Scientist: A histidine on a helix sits within this site on a DUF7344 domain-containing protein from Haloferax, and the binder is a nanobody.

The target is: MVAAAPPRLDEAFDALGNVHRRRLLMGLRRRRRARLDAATRDAAGGGGRDRDRLKVELFHVHLPKLADAGFVEWNRRRGSVACGPRFDEIEPLLRFLDEDAGELSAGGCD

The starting nanobody is: EVQLVESGGGVVQPGGSLRLSCVASRIIVSDSGMAWYRQTPGNQRDWLATILSNGNLVYADSVKGRFTVSRDNAKNTVYLQMNSLRPEDTALYYCRDLKYNYWGQGTLVTVSS

Predicted structure:
């Protein structure tokens, strides 16, 4: 099949359109690989009382979505998530978001 | 081997209610998380709800307030109560065991005239 692929930007914006997915991907940018519990902590950003709900949503919705797009490698059996084969396609956007957030909150990047 | 058998599907008018059942064998539903999904032709299965082994309930936003999951440990059965049904709820409904990752064969729900 030779097709005009959908714009990669649309895929990237879809992946980054949720705060928990953005936080998870930002965590993987540094770690390269994480167990589900660590990925959940990254995705939560510090909130503790909804951890079980977020973990269920990561398992059923977010990780499958990111894996289908190739941005992560999700191994449900081992409970591990890693940068996927297409991670480099969104990494510049992740870097931009990290730098922009730091600039907007100069004290927030401590 | 683990078997999950869904039942309770059928044809119902918009605004109606149905209760789906998922009877499990060779696993204990209280020892496994159990989840409900649905699928329309040509689409991926959509997650609807999960009951964790500890009894905690998590719902997708699309069905929160209309669908309720419950469990009867004595009958080794998980239920999906569906209220205020809409034509968009027409789909094949599956239960899924989260410990061993088995799926049922599905039960068809049609919401139509």
């Amino acid at each position: 099949m030779v097709a005009a692929a959908p714009p990669r930007l649309d895929e990237a914006f879809d992946a980054l359109g949720n705060v928990h997915r953005r936080r998870l991907l930002m965590g993987l940018r540094r770690r390269r690989r994480a167990r589900l519990d660590a990925a959940t902590r990254d995705a939560a950003g510090g909130g503790g009382r909804d951890r079980d709900r977020l973990k269920v949503e990561l398992f059923h919705v977010h990780l499958p979505k990111l894996a289908d797009a190739g941005f992560v490698e999700w191994n449900r059996r081992r409970g591990s998530v890693a940068c996927g084969p297409r991670f480099d396609e969104i990494e510049p956007l992740l870097r931009f978001l990290d730098e922009d957030a730091g600039e907007l909150s100069a004290g927030g990047c401590d | 081997e683990v078997q999950l058998v869904e039942s309770g599907g059928g044809v119902v008018q918009p605004g109606g209610s149905l209760r789906l059942s998922c009877v499990a064998s060779r696993i204990i539903v209280s020892d496994s998380g159990m989840a409900w999904y649905r699928q329309t032709p040509g689409n991926q299965r959509d997650w609807l709800a999960t009951i964790l082994s500890n009894g905690n309930l998590v719902y997708a936003d699309s069905v929160k307030g209309r669908f309720t999951v419950s469990r009867d440990n004595a009958k080794n059965t998980v239920y999906l109560q569906m209220n205020s049904l809409r034509p968009e709820d027409t789909a094949l409904y599956y239960c899924r065991d989260l410990k061993y990752n088995y799926w049922g064969q599905g039960t068809l729900v049609t919401v139509s005239s």

How do they meet?

Colleague: All structures and binding effects here are computed, with no experiment behind them. Numbering runs sequentially along each chain, without an antibody scheme. That histidine, target H60, hydrogen-bonds to binder Y37 and T50. In the binder's framework, W47 lies against target V56, E57, H60 and V61, and D61 forms a salt bridge with target R53. CDR3 reaches target F59 and the loop residue R76.

Scientist: In CDR2, binder Y59 makes a backbone hydrogen bond to target R53. What does Y59->F do?

Colleague: It is predicted to be neutral, so the start remains the baseline. The phenylalanine only grazes R53, and the lost hydroxyl seems dispensable.

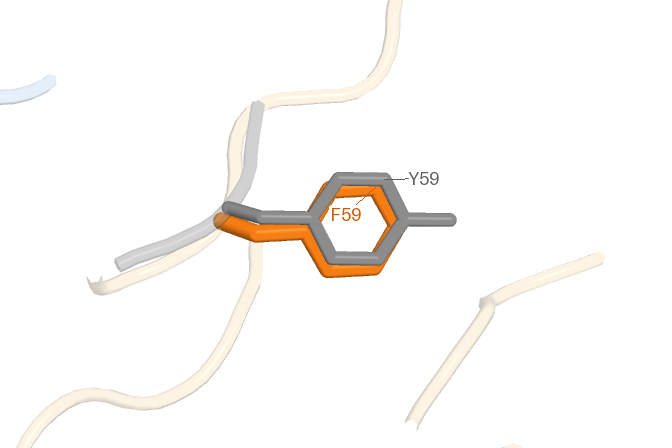
Y59->F, with no target residue near enough to draw; close-ups show old side chains gray, new ones orange and target residues blue. These views use one predicted model apiece and draw its polar contacts as dashes; the description keeps to bonds found in a majority of the models.

Scientist: What about T50->S, N56->Y, Y59->R and N101->D together? T50 touches target V56 and H60, N56 grazes target D52, Y59 bonds to R53, and N101, in CDR3, rests on R76.

Colleague: That variant ranks worse. It has no reliable placement on the target, and no single edit can be blamed.

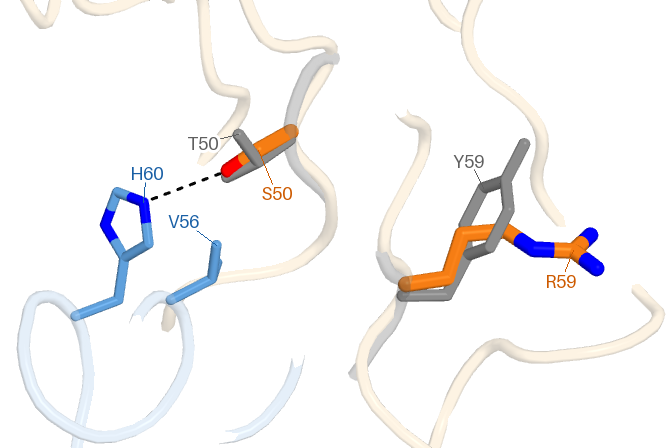
T50->S and Y59->R, with target V56 and H60.

Scientist: And T50->S alone, changing the threonine that leans on target V56 and bonds to H60?

Colleague: Computed binding goes down sharply, and the docking is uncertain. Serine keeps the hydroxyl, so this baseline probably depends on threonine's methyl for packing or orientation.

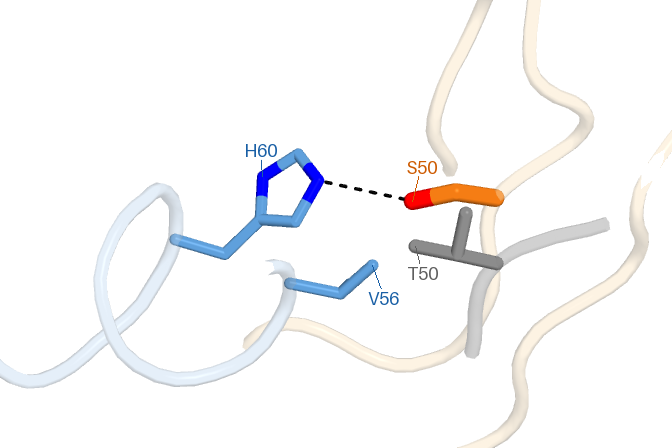
T50->S, with target V56 and H60.

Scientist: What does Y59->P do, at the backbone bond to target R53?

Colleague: Predicted binding is stronger, and this becomes the baseline. The bond persists, so contacts don't explain the gain. Proline may steady the local backbone.

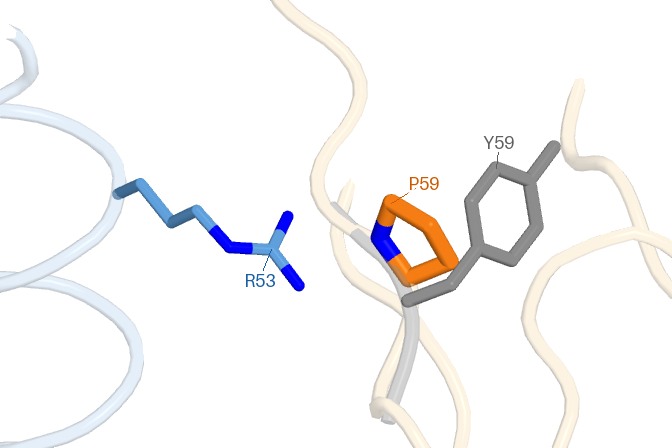
Y59->P, with target R53.

Scientist: How does T50->I fare, given the threonine's hydrogen bond to target H60?

Colleague: It ranks far worse, with no dependable pose. Isoleucine replaces the hydroxyl with extra hydrocarbon, which may crowd a histidine it cannot bond to.

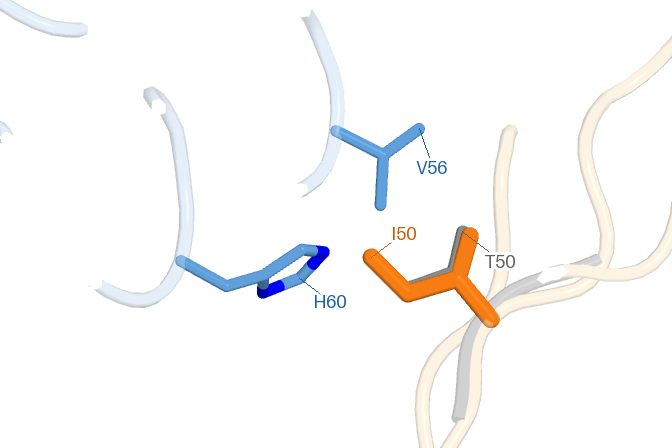
T50->I laid onto the earlier design's pose, with target V56 and H60.

Scientist: In CDR3, binder R96 sits near another positive charge, target R76. What about R96->W?

Colleague: The edit is predicted to be strongly deleterious, and the complex is poorly defined. Removing the like charge is evidently not enough; perhaps the double ring fits badly.

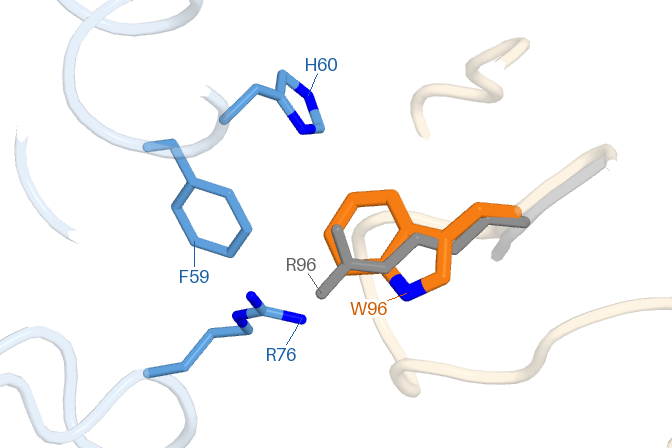
R96->W, with target F59, H60 and R76.

Scientist: Take T50->A, N56->Y, V58->T and N101->R. On the target, T50 bonds to H60, V58 rests on R53 and V56, and N56 and N101 brush D52 and R76 respectively.

Colleague: Predicted binding is much weaker, without a trustworthy pose. Losing the hydroxyl or bringing arginine near R76 could hurt, but neither is isolated.

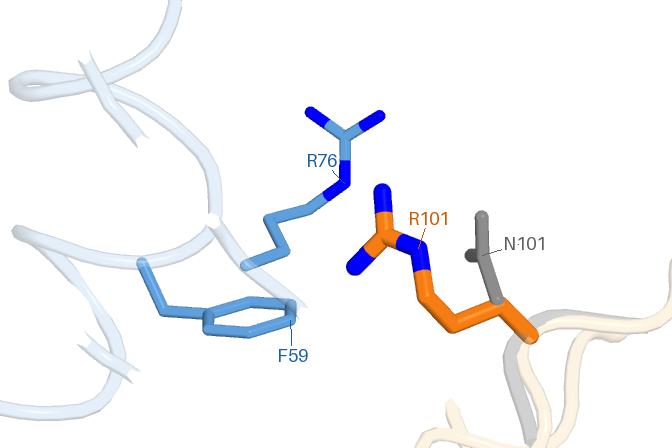
N101->R laid onto the earlier design's pose, with target F59 and R76.

Scientist: Binder L52, in CDR2, lies against target V56. What happens with L52->Y?

Colleague: Computed binding drops steeply. No clear arrangement emerges, so I can only infer that the ring is awkward beside the helix.

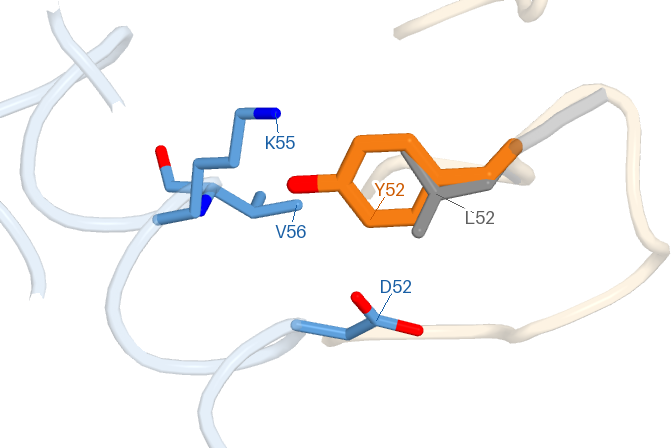
L52->Y laid onto the earlier design's pose, with target D52, K55 and V56.

Scientist: And A35->G, in CDR1, where the alanine just brushes target H60?

Colleague: It ranks far worse, and its placement is uncertain. So faint a contact doesn't explain that; glycine may loosen the nanobody's own structure.

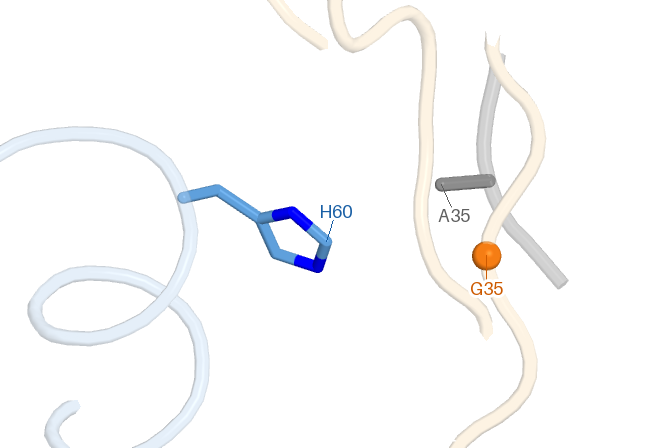
A35->G, with target H60.

Scientist: Consider L52->A, P59->G, L98->I and N101->D. L52 touches target V56, P59 bonds to R53, L98 in CDR3 covers target F59 and H60, and N101 grazes R76.

Colleague: Predicted binding is weaker. Binder D101 gains a salt bridge to R76, I98 keeps the packing and adds a backbone bond to R76, and G59 still bonds to R53, but A52 loses steady contact. Lost packing or added flexibility may outweigh the new bonds.

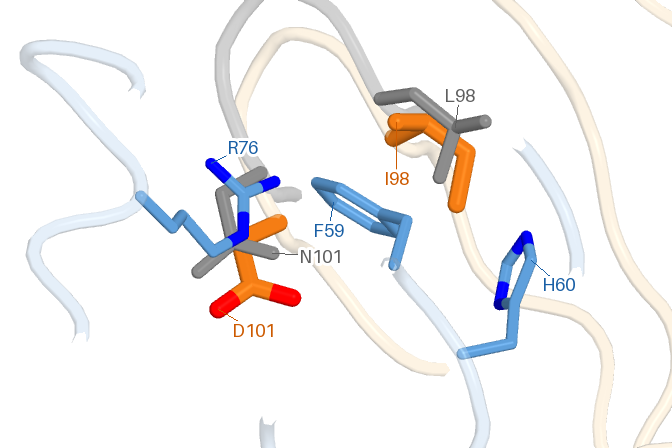
L98->I and N101->D, with target F59, H60 and R76.

Scientist: What about R96->F, replacing the arginine near target R76?

Colleague: It is predicted to be beneficial and joins the baseline. F96 settles against target F59 and R76. Elsewhere, binder N54 gains a hydrogen bond to target D52, and binder D61 is no longer near the like charge of target E57. A single ring probably trades repulsion for packing where tryptophan is too bulky.

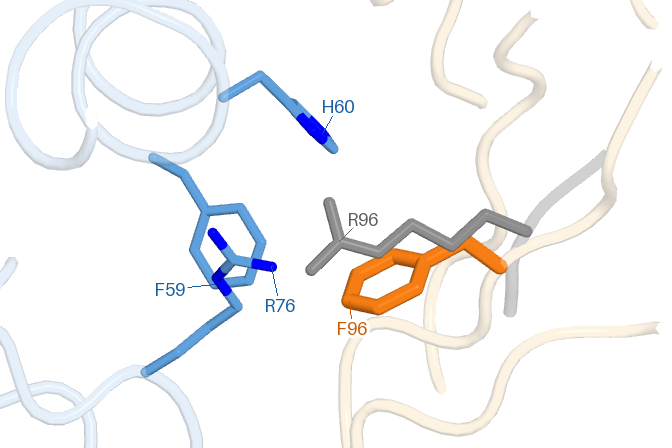
R96->F, with target F59, H60 and R76.

Scientist: Binder P59 has that backbone bond to target R53. How does P59->W do?

Colleague: The variant ranks worse. The bond survives, so the contacts leave the loss unexplained.

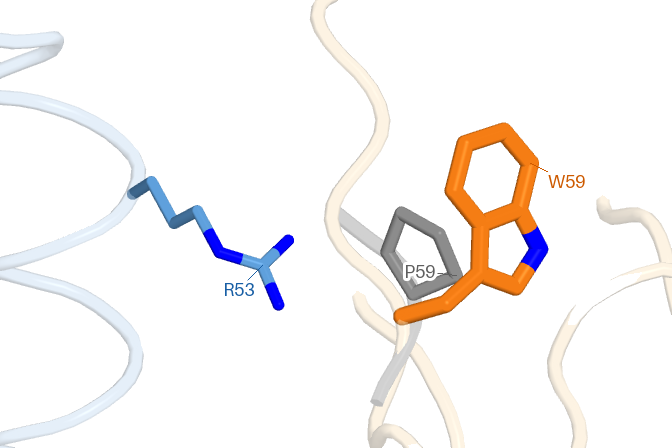
P59->W, with target R53.

Scientist: Now G33->S, V58->I, L98->Q and N101->L. G33, in CDR1, has no stable contact. V58 touches target R53 and V56, L98 target F59 and H60, and N101 target R76.

Colleague: Computed binding goes up, and all four edits enter the baseline. I58 additionally reaches target D52, L101 spans target R76 and R77, and S33 makes no lasting contact. Q98 keeps only target F59, while binder F96 picks up H60. Binder L52 leaves target V56, and binder N54 and N56 lose hydrogen bonds to D52. Broader nonpolar packing may compensate, though no edit can take the credit alone.

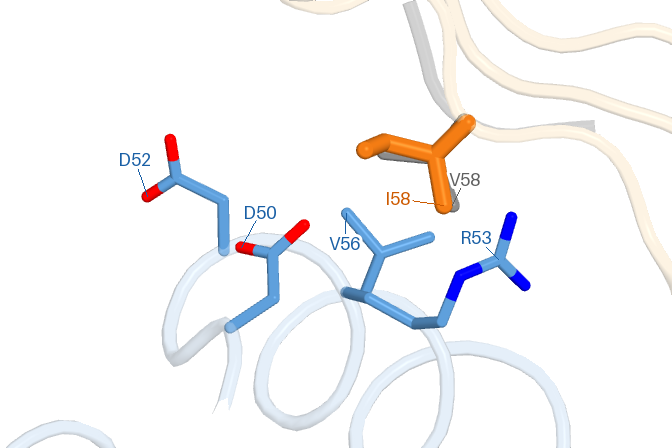
V58->I, with target D50, D52, R53 and V56.

Scientist: What of T50->L, P59->G, Q98->E and Y100->G? T50 contacts target V56 and H60, P59 bonds to R53, Q98 touches target F59, and Y100, in CDR3, skims R77.

Colleague: Together they are predicted to be strongly deleterious, with no reliable docking. Leucine cannot make threonine's bond to H60, but the other edits may contribute.

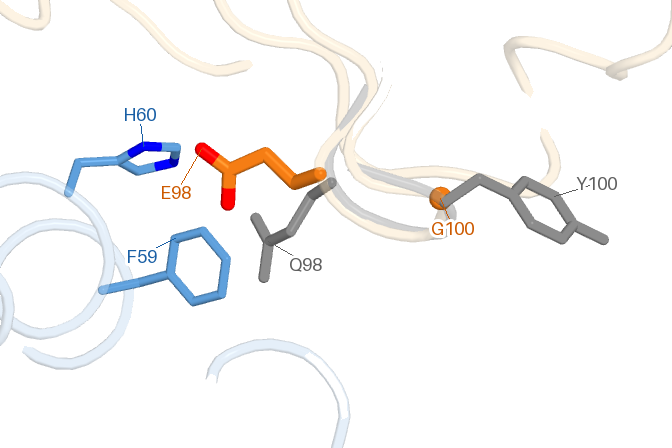
Q98->E and Y100->G laid onto the earlier design's pose, with target F59 and H60.

Scientist: And P59->H, again at the backbone bond to target R53?

Colleague: It ranks about the same, so proline stays. The bond remains, and binder N56 regains one to target D52. Proline is apparently not the only acceptable residue here.

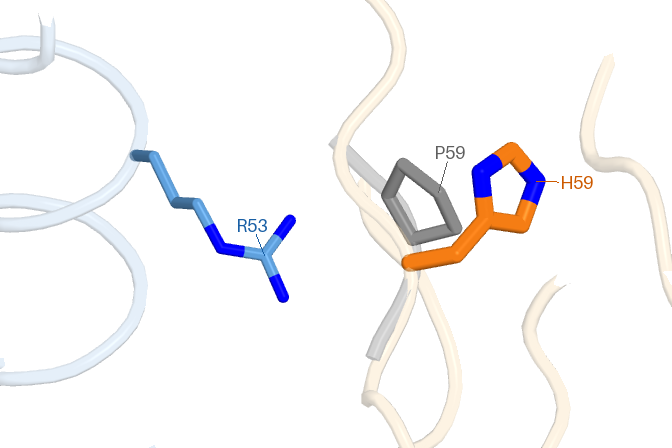
P59->H, with target R53.

Scientist: What does T50->S do on this baseline, where threonine touches target V56 and bonds to H60?

Colleague: Predicted binding is essentially unchanged, and threonine is kept. Serine hardly reaches either residue, while binder L52 returns to target V56 and binder N56 bonds to target D52. The same edit was very costly at the start, so the remodelled interface may depend less on this position.

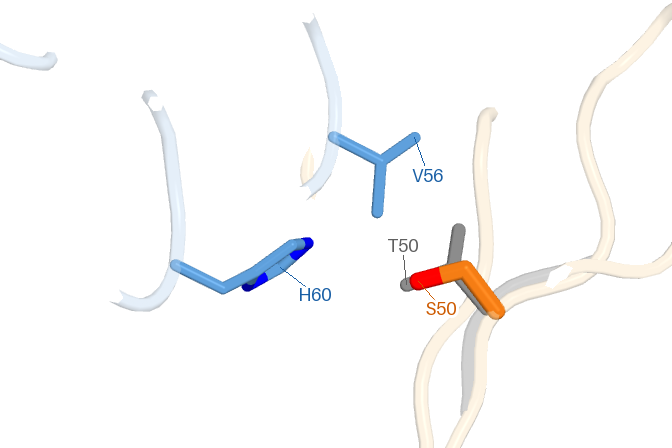
T50->S, with target V56 and H60.

Scientist: Suppose T50->N, P59->W, F96->W and Q98->V come together. T50 meets target V56 and H60, P59 bonds to R53, F96 lies on target F59 and H60, and Q98 shares that F59.

Colleague: Computed binding falls a long way, and the pose is unresolved. Each tryptophan was unfavorable alone on an earlier baseline, making both plausible causes.

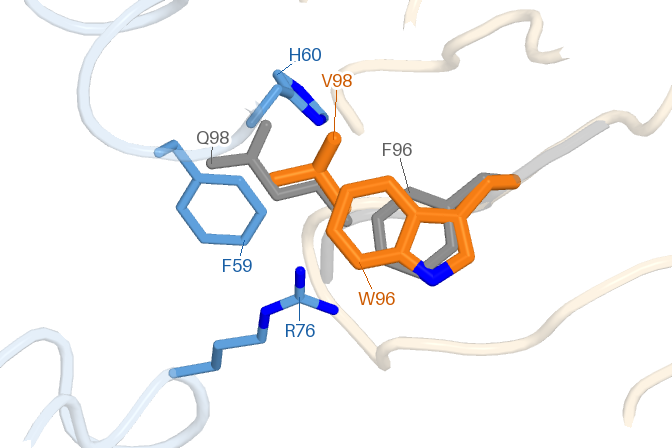
F96->W and Q98->V laid onto the earlier design's pose, with target F59, H60 and R76.

Scientist: Binder L52 now rests against target D52. What about L52->R?

Colleague: It ranks worse. The arginine touches target D52 and V56 and forms a salt bridge with D52, to which binder N56 also gains a bond. But it lies near target K55, whose like charge may offset those gains.

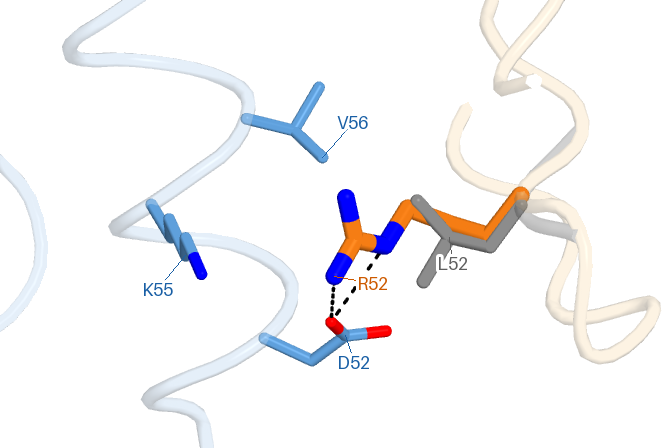
L52->R, with target D52, K55 and V56.

Scientist: Which design is best overall?

Colleague: The baseline carrying G33->S, V58->I, Y59->P, R96->F, L98->Q and N101->L. It ranks far better than the start, and its interface is predicted with confidence.

Its sequence is: EVQLVESGGGVVQPGGSLRLSCVASRIIVSDSSMAWYRQTPGNQRDWLATILSNGNLIPADSVKGRFTVSRDNAKNTVYLQMNSLRPEDTALYYCFDQKYLYWGQGTLVTVSS

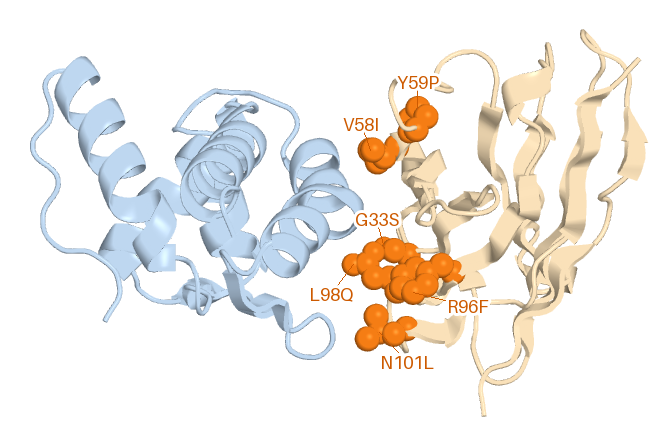
The whole final complex, with the target pale blue, the binder pale orange and side chains that differ from the start as orange spheres.

Scientist: So what does this target want from a binder?

Colleague: The predictions favor surrounding target H60 with the binder's aromatic Y37, W47 and F96, plus a small hydroxyl-bearing residue at 50. Threonine is safest there, since serine is tolerated only in the later setting. Target R53 is met by binder D61's salt bridge and a backbone bond from position 59, where proline and histidine do comparably. Leucine is preferred at binder 52. Binder I58 against the helix, Q98 on target F59 and L101 along the loop arginines are supported only as a group, together with S33.

The predictions disfavor large aliphatic residues at binder 50, tyrosine or arginine at 52, glycine at 35, tryptophan at 59 or 96, and arginine at 96 beside target R76. Both variants that add a salt bridge rank worse, so the predictions favor well-sized packing groups over extra charge pairs.